Side-chain requirements of a helical minibinder against NusB

The site addressed on the transcription antitermination protein NusB, from Burkholderiales, is chemically mixed. Aromatic and aliphatic side chains lie among charged and polar ones, and its helices are bordered by loops, one of them rich in glycine. A binder must therefore cover nonpolar surface without leaving polar groups stripped of water and unpaired. Here a minibinder of 82 residues was mutated by a script, and each variant was compared with the baseline, the best design up to that point. All structures and binding effects below were computed rather than measured, and however reasonable they appear, they remain predictions.

Target sequence: MGQKVGISARHLAREFVVKGLYSWLISNETQDSADIDAHMREQENFDFADLDLYKNSLYGIIRDASMLREHFAPFISRSYSELSPIEHSIMLLGTYELINSLDVPKRVVLNEAIELAKDFGGTDGFKFINGALDKLAEKIRIHE

Starting binder sequence: DDADDDIEKAFFRLADRVKRLLDDADNNDDDDSDEIIDLLYEARFEIKIFLDIILPPGSELYKIALYLYRRLERALRRRRRR

Backbone model:
């Protein structure tokens, strides 16, 4: 069966979301999400990404960024404006998934955020991301 | 326009941080390896986003980004051999 890309397709989608959010953040949040989306779709290997996960996450996060920040802000020791754009992007995506992707277990959301941090920064560079998302998950996924 | 100006300013801030990071890495070669390694990986990823997504290939900023990327790769290889 030709679905060997299925598992990597969702991780690849999350990678594109993080890259799109990075671009959005460094533009001081002035880039239009449709323009970001069009650019991401032109990138090498985009066709292997899970399109629905990518689309829903990119547009949903940009639309709801203020609400997402309010959810995770109590669990980080800095203001979210002091986060690097990479850290900020991963926190936004992780928070979005915890709130909106209830079919994804919280431990999977956390593991994916850790894998994104490893892909983009280093083995242990974003340990606070795991701690913050774990505390947030306990708050909003209380029955899990 | 304003988005392009903001992106260019963000790139120059990143480039300055990367140059300082590389200087610090050279000066503190022996003992801050985990923190410095993490900072080098993060810088490499950010520069890679500019190379792959943000900067037109062949532009002046692209050439600067590529130079910094190669410097970051070298610094990481040096530390991983330890």
């Amino acid at each position: 069966m030709g679905q060997k890309v299925g598992i990597s397709a969702r991780h690849l989608a999350r990678e594109f979301v993080v890259k799109g959010l990075y671009s959005w953040l460094i533009s001081n949040e002035t880039q239009d999400s449709a323009d970001i989306d069009a650019h991401m779709r032109e990138q090498e290997n985009f066709d292997f990404a899970d399109l629905d996960l990518y689309k829903n996450s990119l547009y949903g996060i940009i639309r709801d960024a203020s609400m997402l920040r309010e959810h995770f802000a109590p669990f980080i020791s800095r203001s979210y404006s002091e986060l690097s754009p990479i850290e900020h992007s991963i926190m936004l995506l992780g928070t979005y998934e915890l709130i909106n992707s209830l079919d994804v277990p919280k431990r999977v959301v956390l593991n994916e955020a850790i894998e994104l941090a490893k892909d983009f920064g280093g083995t242990d560079g974003f340990k606070f991301i795991n701690g913050a998302l774990d505390k947030l998950a306990e708050k909003i996924r209380i029955h899990e | 326009d304003d988005a392009d100006d903001d992106i260019e300013k963000a790139f120059f801030r990143l480039a300055d941080r990367v140059k300082r990071l590389l200087d610090d890495a050279d000066n503190n070669d022996d003992d801050d390896s985990d923190e410095i390694i993490d900072l080098l990986y993060e810088a490499r990823f950010e520069i890679k986003i500019f190379l792959d997504i943000i900067l037109p290939p062949g532009s002046e900023l692209y050439k600067i980004a590529l130079y910094l990327y190669r410097r970051l790769e070298r610094a990481l290889r040096r530390r991983r051999r330890r």

The starting design met the target with two helices. The first placed Asp6 and Ile7 near the target's Ile26, Ser27 and Asn28. The second ran from Asp38, beside the target's glycine-rich loop, to Ile53 and Ile54, crossing the target's Ile86, Phe120 and Tyr22 on the way.

1. With E46R, in the second helix, predicted binding was much weaker. The binder's Glu46 had hydrogen-bonded to the target's Tyr22 and lain against Tyr22 and Ile86, whereas the arginine variant could not be placed on the target with confidence. A carboxylate readily accepts a hydrogen bond from a tyrosine hydroxyl, and the longer, positively charged arginine, essentially a donor, was probably a poor substitute. The starting design remained the baseline.

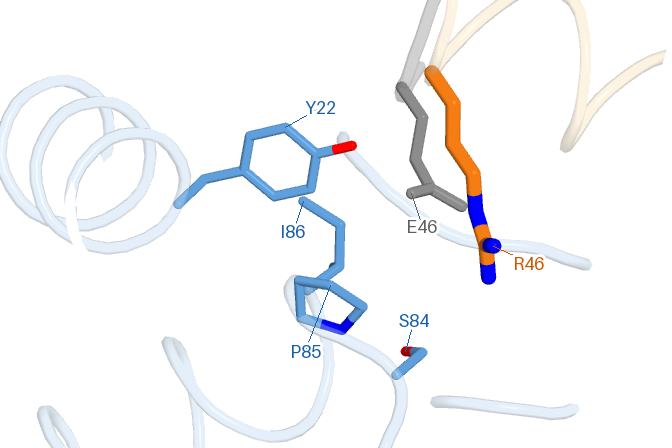
The E46R mutation beside the target's Tyr22, Ser84, Pro85 and Ile86, with the old side chain in gray, the new one in orange and target residues in blue. The close-ups each come from a single predicted structure, whose polar contacts are dashed; the description keeps to bonds found in a majority of the models.

2. A3T, near the beginning of the first helix, left predicted binding about the same. The binder's Ala3 had only grazed the target's Thr30, and threonine formed a hydrogen bond with that loop residue. An exposed hydrogen bond competes with water, which may be why it brought no clear benefit. The mutation was not retained at this stage.

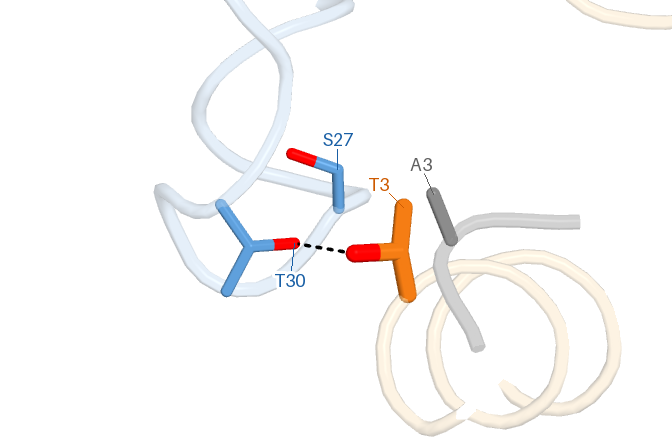
A3T with the target's Ser27 and Thr30.

3. Predicted binding became weaker with F50E, in the second helix. The binder's Phe50 had rested on the target's Tyr22 and Ile26, but glutamate scarcely reached either, and the hydrogen bond from the binder's Glu46 to Tyr22 also disappeared. The likely cost lay in exchanging a ring for a charge over a largely nonpolar patch, one turn from another carboxylate. Phe50 was kept.

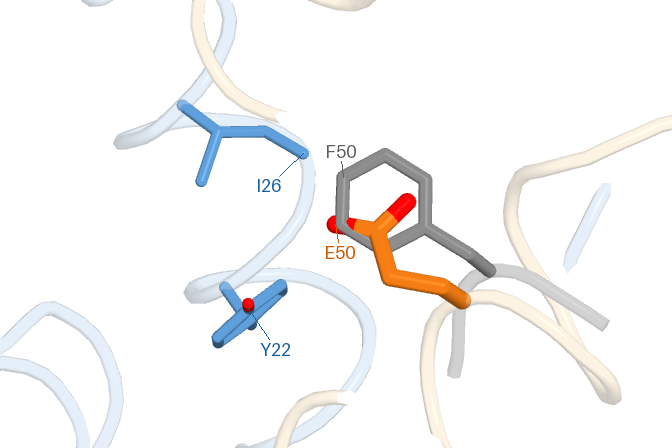
F50E with the target's Tyr22 and Ile26.

4. The D6N mutation, in the first helix, made predicted binding stronger. Asparagine preserved the aspartate's packing against the target's Ser27 and Asn28 and added a hydrogen bond to the Ser27 backbone. The two side chains are similar in shape, but the amide can donate to a backbone carbonyl and a carboxylate cannot, which plausibly explained the gain. Elsewhere, the backbone of the binder's Ala3 bonded to the target's Thr30, and the binder's Asp38 settled against the target's Gly122. This variant became the baseline.

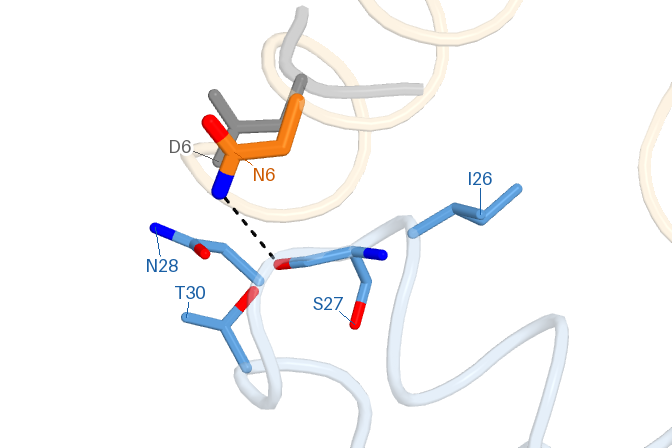
D6N with the target's Ile26, Ser27, Asn28 and Thr30.

5. A3T was tested again, now alongside Asn6, and predicted binding was stronger. In this baseline the binder's Ala3 already touched the target's Thr30 and Gln31 and bonded to Thr30 through its own backbone. Threonine hydrogen-bonded to both the backbone and the side chain of Thr30 while staying against Gln31. The contrast with variant 2 suggested that Asn6 had positioned this end of the helix where a hydroxyl could be more useful. Thr3 was carried forward.

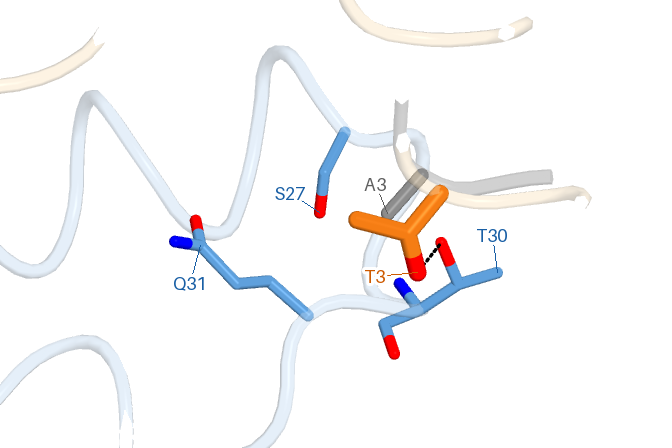
A3T with the target's Ser27, Thr30 and Gln31.

6. Combining D2E and A10I in the first helix gave much weaker predicted binding. The binder's Asp2 had been in only marginal contact with the target's Thr30, while Ala10 sat against the target's Ile26. No reliable pose emerged for the variant. A branched isoleucine may have been too large for the space that alanine filled, but the two mutations were not tested separately, so the cause remained uncertain. Both were discarded.

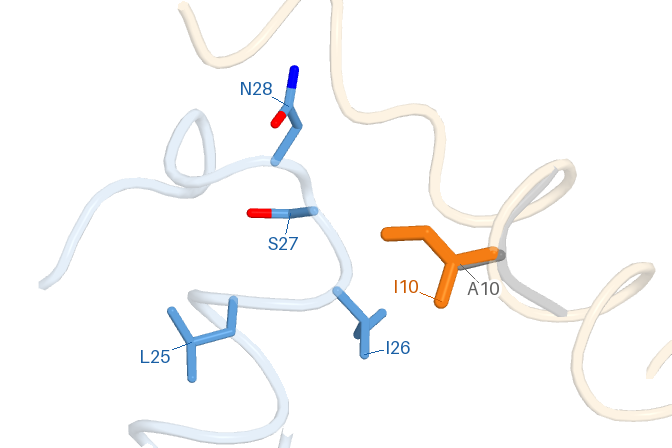
A10I, with the variant superimposed on the earlier design's pose, beside the target's Leu25, Ile26, Ser27 and Asn28.

7. K19Q, in the binder's first helix, produced no appreciable change in predicted binding. Neither the lysine nor the glutamine made a persistent contact with the target, so the removal of this charge presumably went unfelt at the interface. The baseline was unchanged.

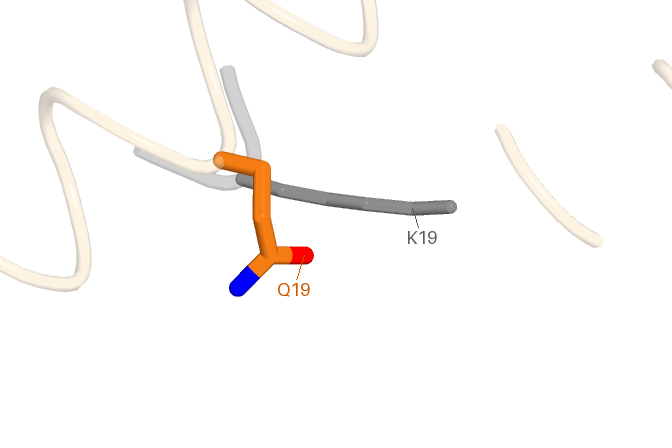
K19Q on the binder, with no target residue near enough to be drawn.

8. After D38S, in the second helix, predicted binding stayed at about the same level. The binder's Asp38 had lain against the target's Gly122 and Thr123, hydrogen-bonding to the backbone and side chain of the latter. The shorter serine bonded to the backbone of the target's Gly121 instead. This loop appeared to offer alternative partners to a small polar side chain, with little to choose between them. Asp38 stayed in place.

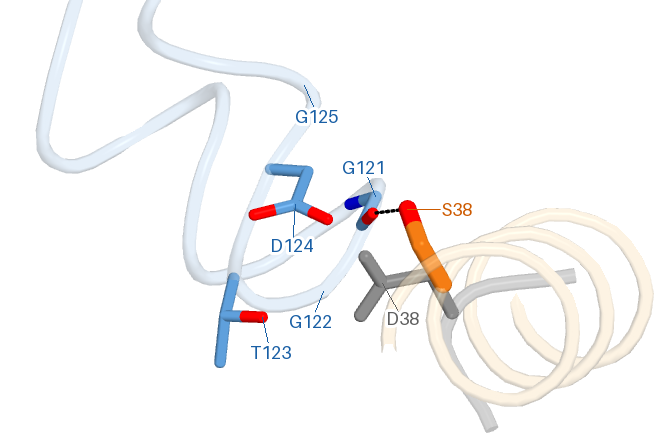
D38S with the target's loop from Gly121 to Gly125.

9. I7A, in the first helix, led to weaker predicted binding. The binder's Ile7 had packed against the target's Ile26 and Ser27, and alanine kept only a glancing contact with Ile26. A methyl group was probably too short to bury this nonpolar surface. The mutation was rejected.

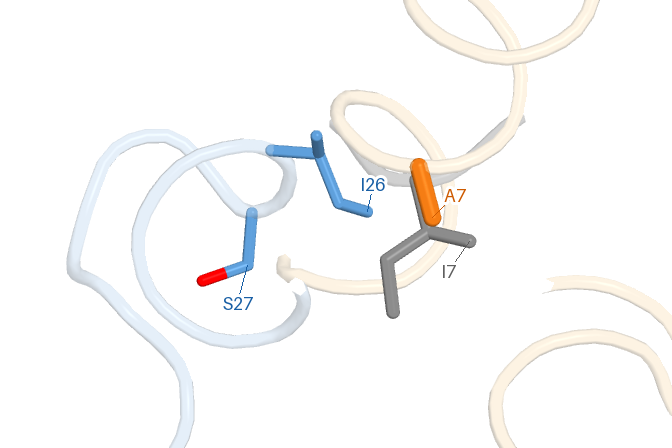
I7A with the target's Ile26 and Ser27.

10. When D52G and I54Q were introduced together at the end of the second helix, predicted binding was much weaker. Glycine preserved the backbone hydrogen bond from the binder's position 52 to the target's Gln43. Ile54 had covered the target's Tyr22, Ser23 and Ile26, whereas glutamine packed only on Ile26 and hydrogen-bonded to the target's Ser23 and Gln31. The binder's Ile53 gained contact with the target's His39, but its Ile7 and Ala10 lost Ile26, and its Asp38 lost the bond to the target's Thr123 backbone. A polar amide may have disrupted the nonpolar cluster around Ile26, glycine may have loosened the helix, or both. Neither mutation was kept.

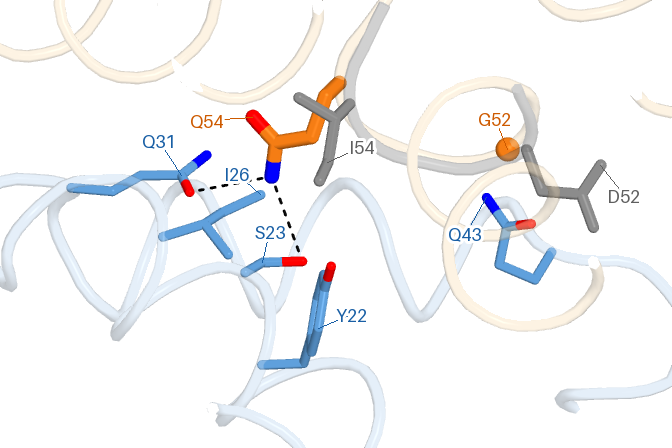
I54Q and D52G with the target's Tyr22, Ser23, Ile26, Gln31 and Gln43.

11. Predicted binding was essentially unaltered by Y41F, in the second helix. The binder's Tyr41 had only brushed the target's Phe120 and Gly121, and phenylalanine rested on Gly121. The hydroxyl had made no hydrogen bond to the target, so there was presumably little to lose by removing it. The baseline retained tyrosine.

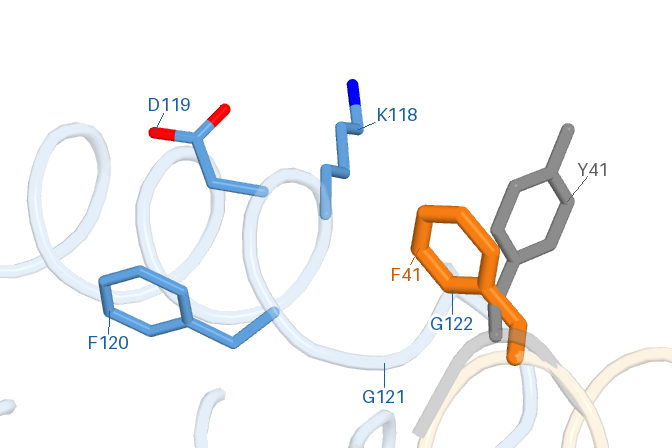
Y41F with the target's residues Lys118 to Gly122.

12. The pairing of F45S with D52E, both in the second helix, yielded stronger predicted binding. The binder's Phe45 had packed against the target's Lys19, Ile86 and Phe120. Serine remained against Phe120 and hydrogen-bonded to its backbone, and the binder's Ile49 now reached Phe120 as well. Glu52, a methylene longer than aspartate, formed a salt bridge with the target's Lys19 and kept the backbone bond to the target's Gln43. The binder's Glu46 and Ile53 gave up contacts with Ile86 and Lys19, respectively. The new polar pairings may have outweighed the lost packing, although neither mutation could be credited alone. Both entered the baseline.

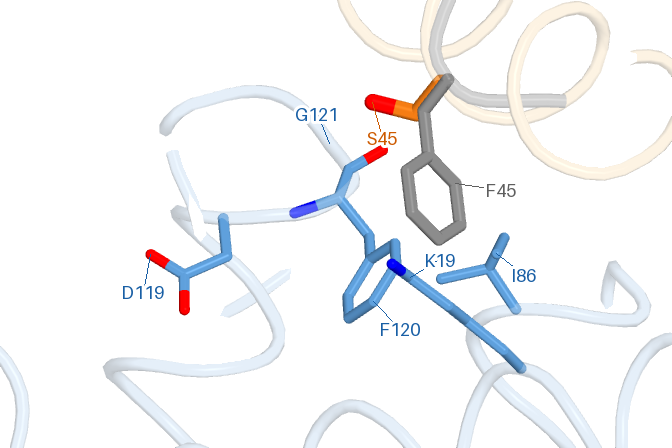
F45S with the target's Lys19, Ile86, Asp119, Phe120 and Gly121.

13. E46Q together with the reversion E52D made little difference to predicted binding. Glutamine at the binder's position 46 maintained the hydrogen bond and packing with the target's Tyr22 and also touched the target's Ile86. Asp52 kept the backbone bond to the target's Gln43 but lost the salt bridge to its Lys19. Set beside variant 1, this suggested that position 46 needed a suitably sized acceptor more than a negative charge. The salt bridge was either a minor contribution or one whose loss Gln46 offset. Both glutamates were retained.

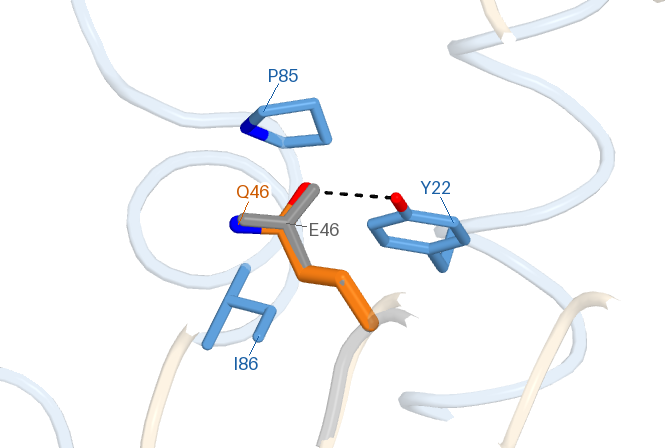
E46Q with the target's Tyr22, Pro85 and Ile86.

14. With Y41I, predicted binding was comparable to that of the baseline. Where the binder's Tyr41 had skimmed the target's Phe120 and Gly121, isoleucine packed against Gly121 and Gly122, while the binder's Asp38 lost its bond to the target's Thr123 side chain. As in variant 11, closer nonpolar contact with this loop seemed to offer little, and the mutation was not adopted.

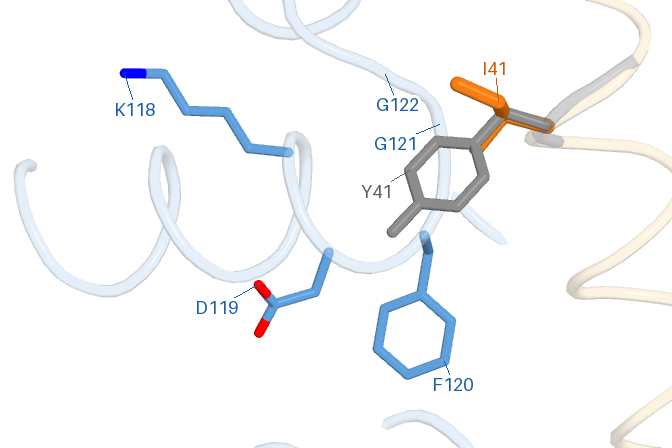
Y41I with the target's residues Lys118 to Gly122.

15. F50H neither strengthened nor weakened predicted binding to any clear degree. Histidine gave up the contact of the binder's Phe50 with the target's Ile26, but stayed against the target's Tyr22 and hydrogen-bonded to it. The binder's Glu46 and Ile49 gained the target's Ile86, and Ile53 replaced Ile49 against the target's Lys19. The bonds from the binder's Glu42 and Glu52 to the target's Ser84 and Gln43, respectively, were lost. Unlike the glutamate of variant 3, histidine supplied a flat, mostly uncharged ring, which probably accounted for its being tolerated. The baseline kept Phe50.

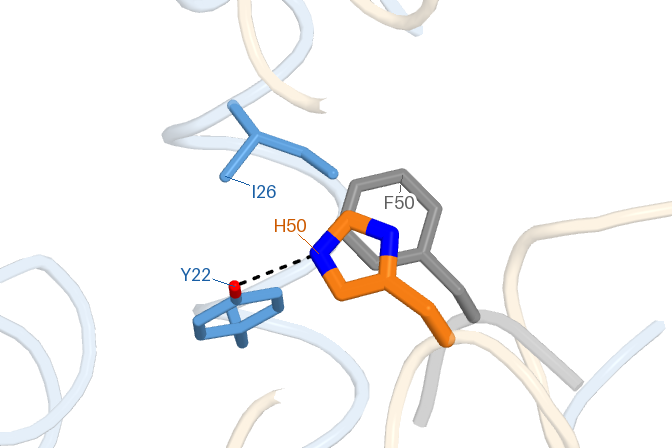
F50H with the target's Tyr22 and Ile26.

16. K48A combined with F50H also left predicted binding roughly where it had been. The binder's Lys48, in the second helix, had made only slight contact with the target's Met1, and alanine made no lasting contact. His50 again packed on and bonded to the target's Tyr22, with similar rearrangements nearby, while the binder's Asp38 lost a bond to the target's Asp124 backbone. Since F50H alone had been neutral, Lys48 appeared to contribute little. Neither mutation was carried forward.

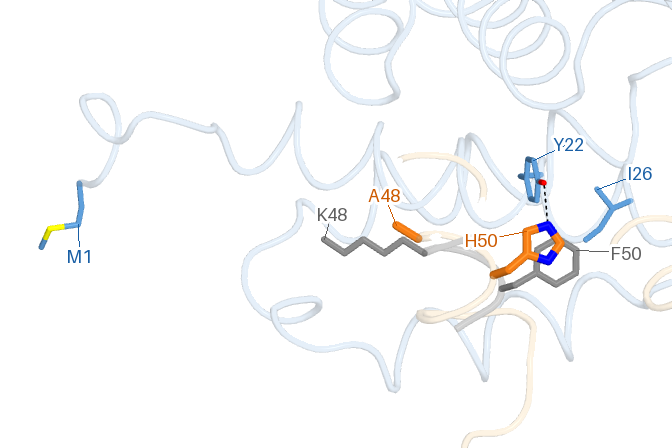
F50H and K48A with the target's Met1, Tyr22 and Ile26.

The best design overall was variant 12, which carried A3T, D6N, F45S and D52E. Its interface was modelled with confidence, and its predicted binding was much stronger than that of the starting design.

Final binder sequence: DDTDDNIEKAFFRLADRVKRLLDDADNNDDDDSDEIIDLLYEARSEIKIFLEIILPPGSELYKIALYLYRRLERALRRRRRR

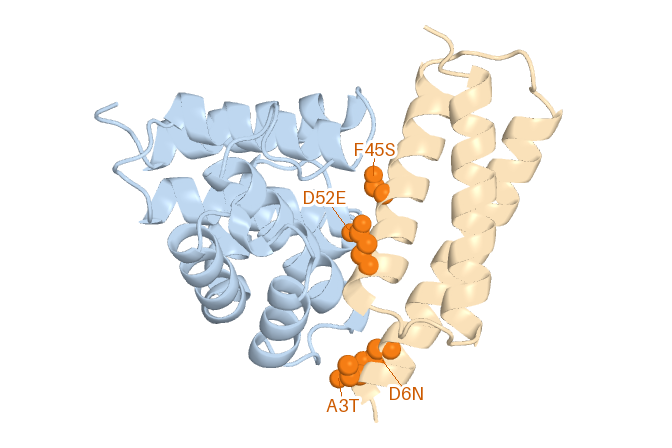
The final complex, with the target in pale blue, the binder in pale orange and the side chains that differ from the start as orange spheres.

Taken together, the predictions favored a nonpolar center over the target's Tyr22 and Ile26, supplied by the binder's Ile7, Ala10, Ile49, Phe50 and Ile54, with Ile53 extending it to the target's Met40 and Gln43. Position 7 needed more bulk than alanine, position 50 a ring such as phenylalanine or histidine, and position 46 an acceptor for Tyr22, either glutamate or, apparently, glutamine. Around this center the predictions favored polar groups matched to the target: Asn6 for the Ser27 backbone, Thr3 for Thr30 once Asn6 was present, and Ser45 with Glu52 for the Phe120 backbone and Lys19. The binder's positions 19, 38, 41 and 48 tolerated the substitutions tried. The changes to avoid were arginine at 46, glutamate at 50 and alanine at 7, along with the pairs D2E with A10I and D52G with I54Q, in which a bulkier residue at 10 and a polar one at 54 were plausible but unproven causes.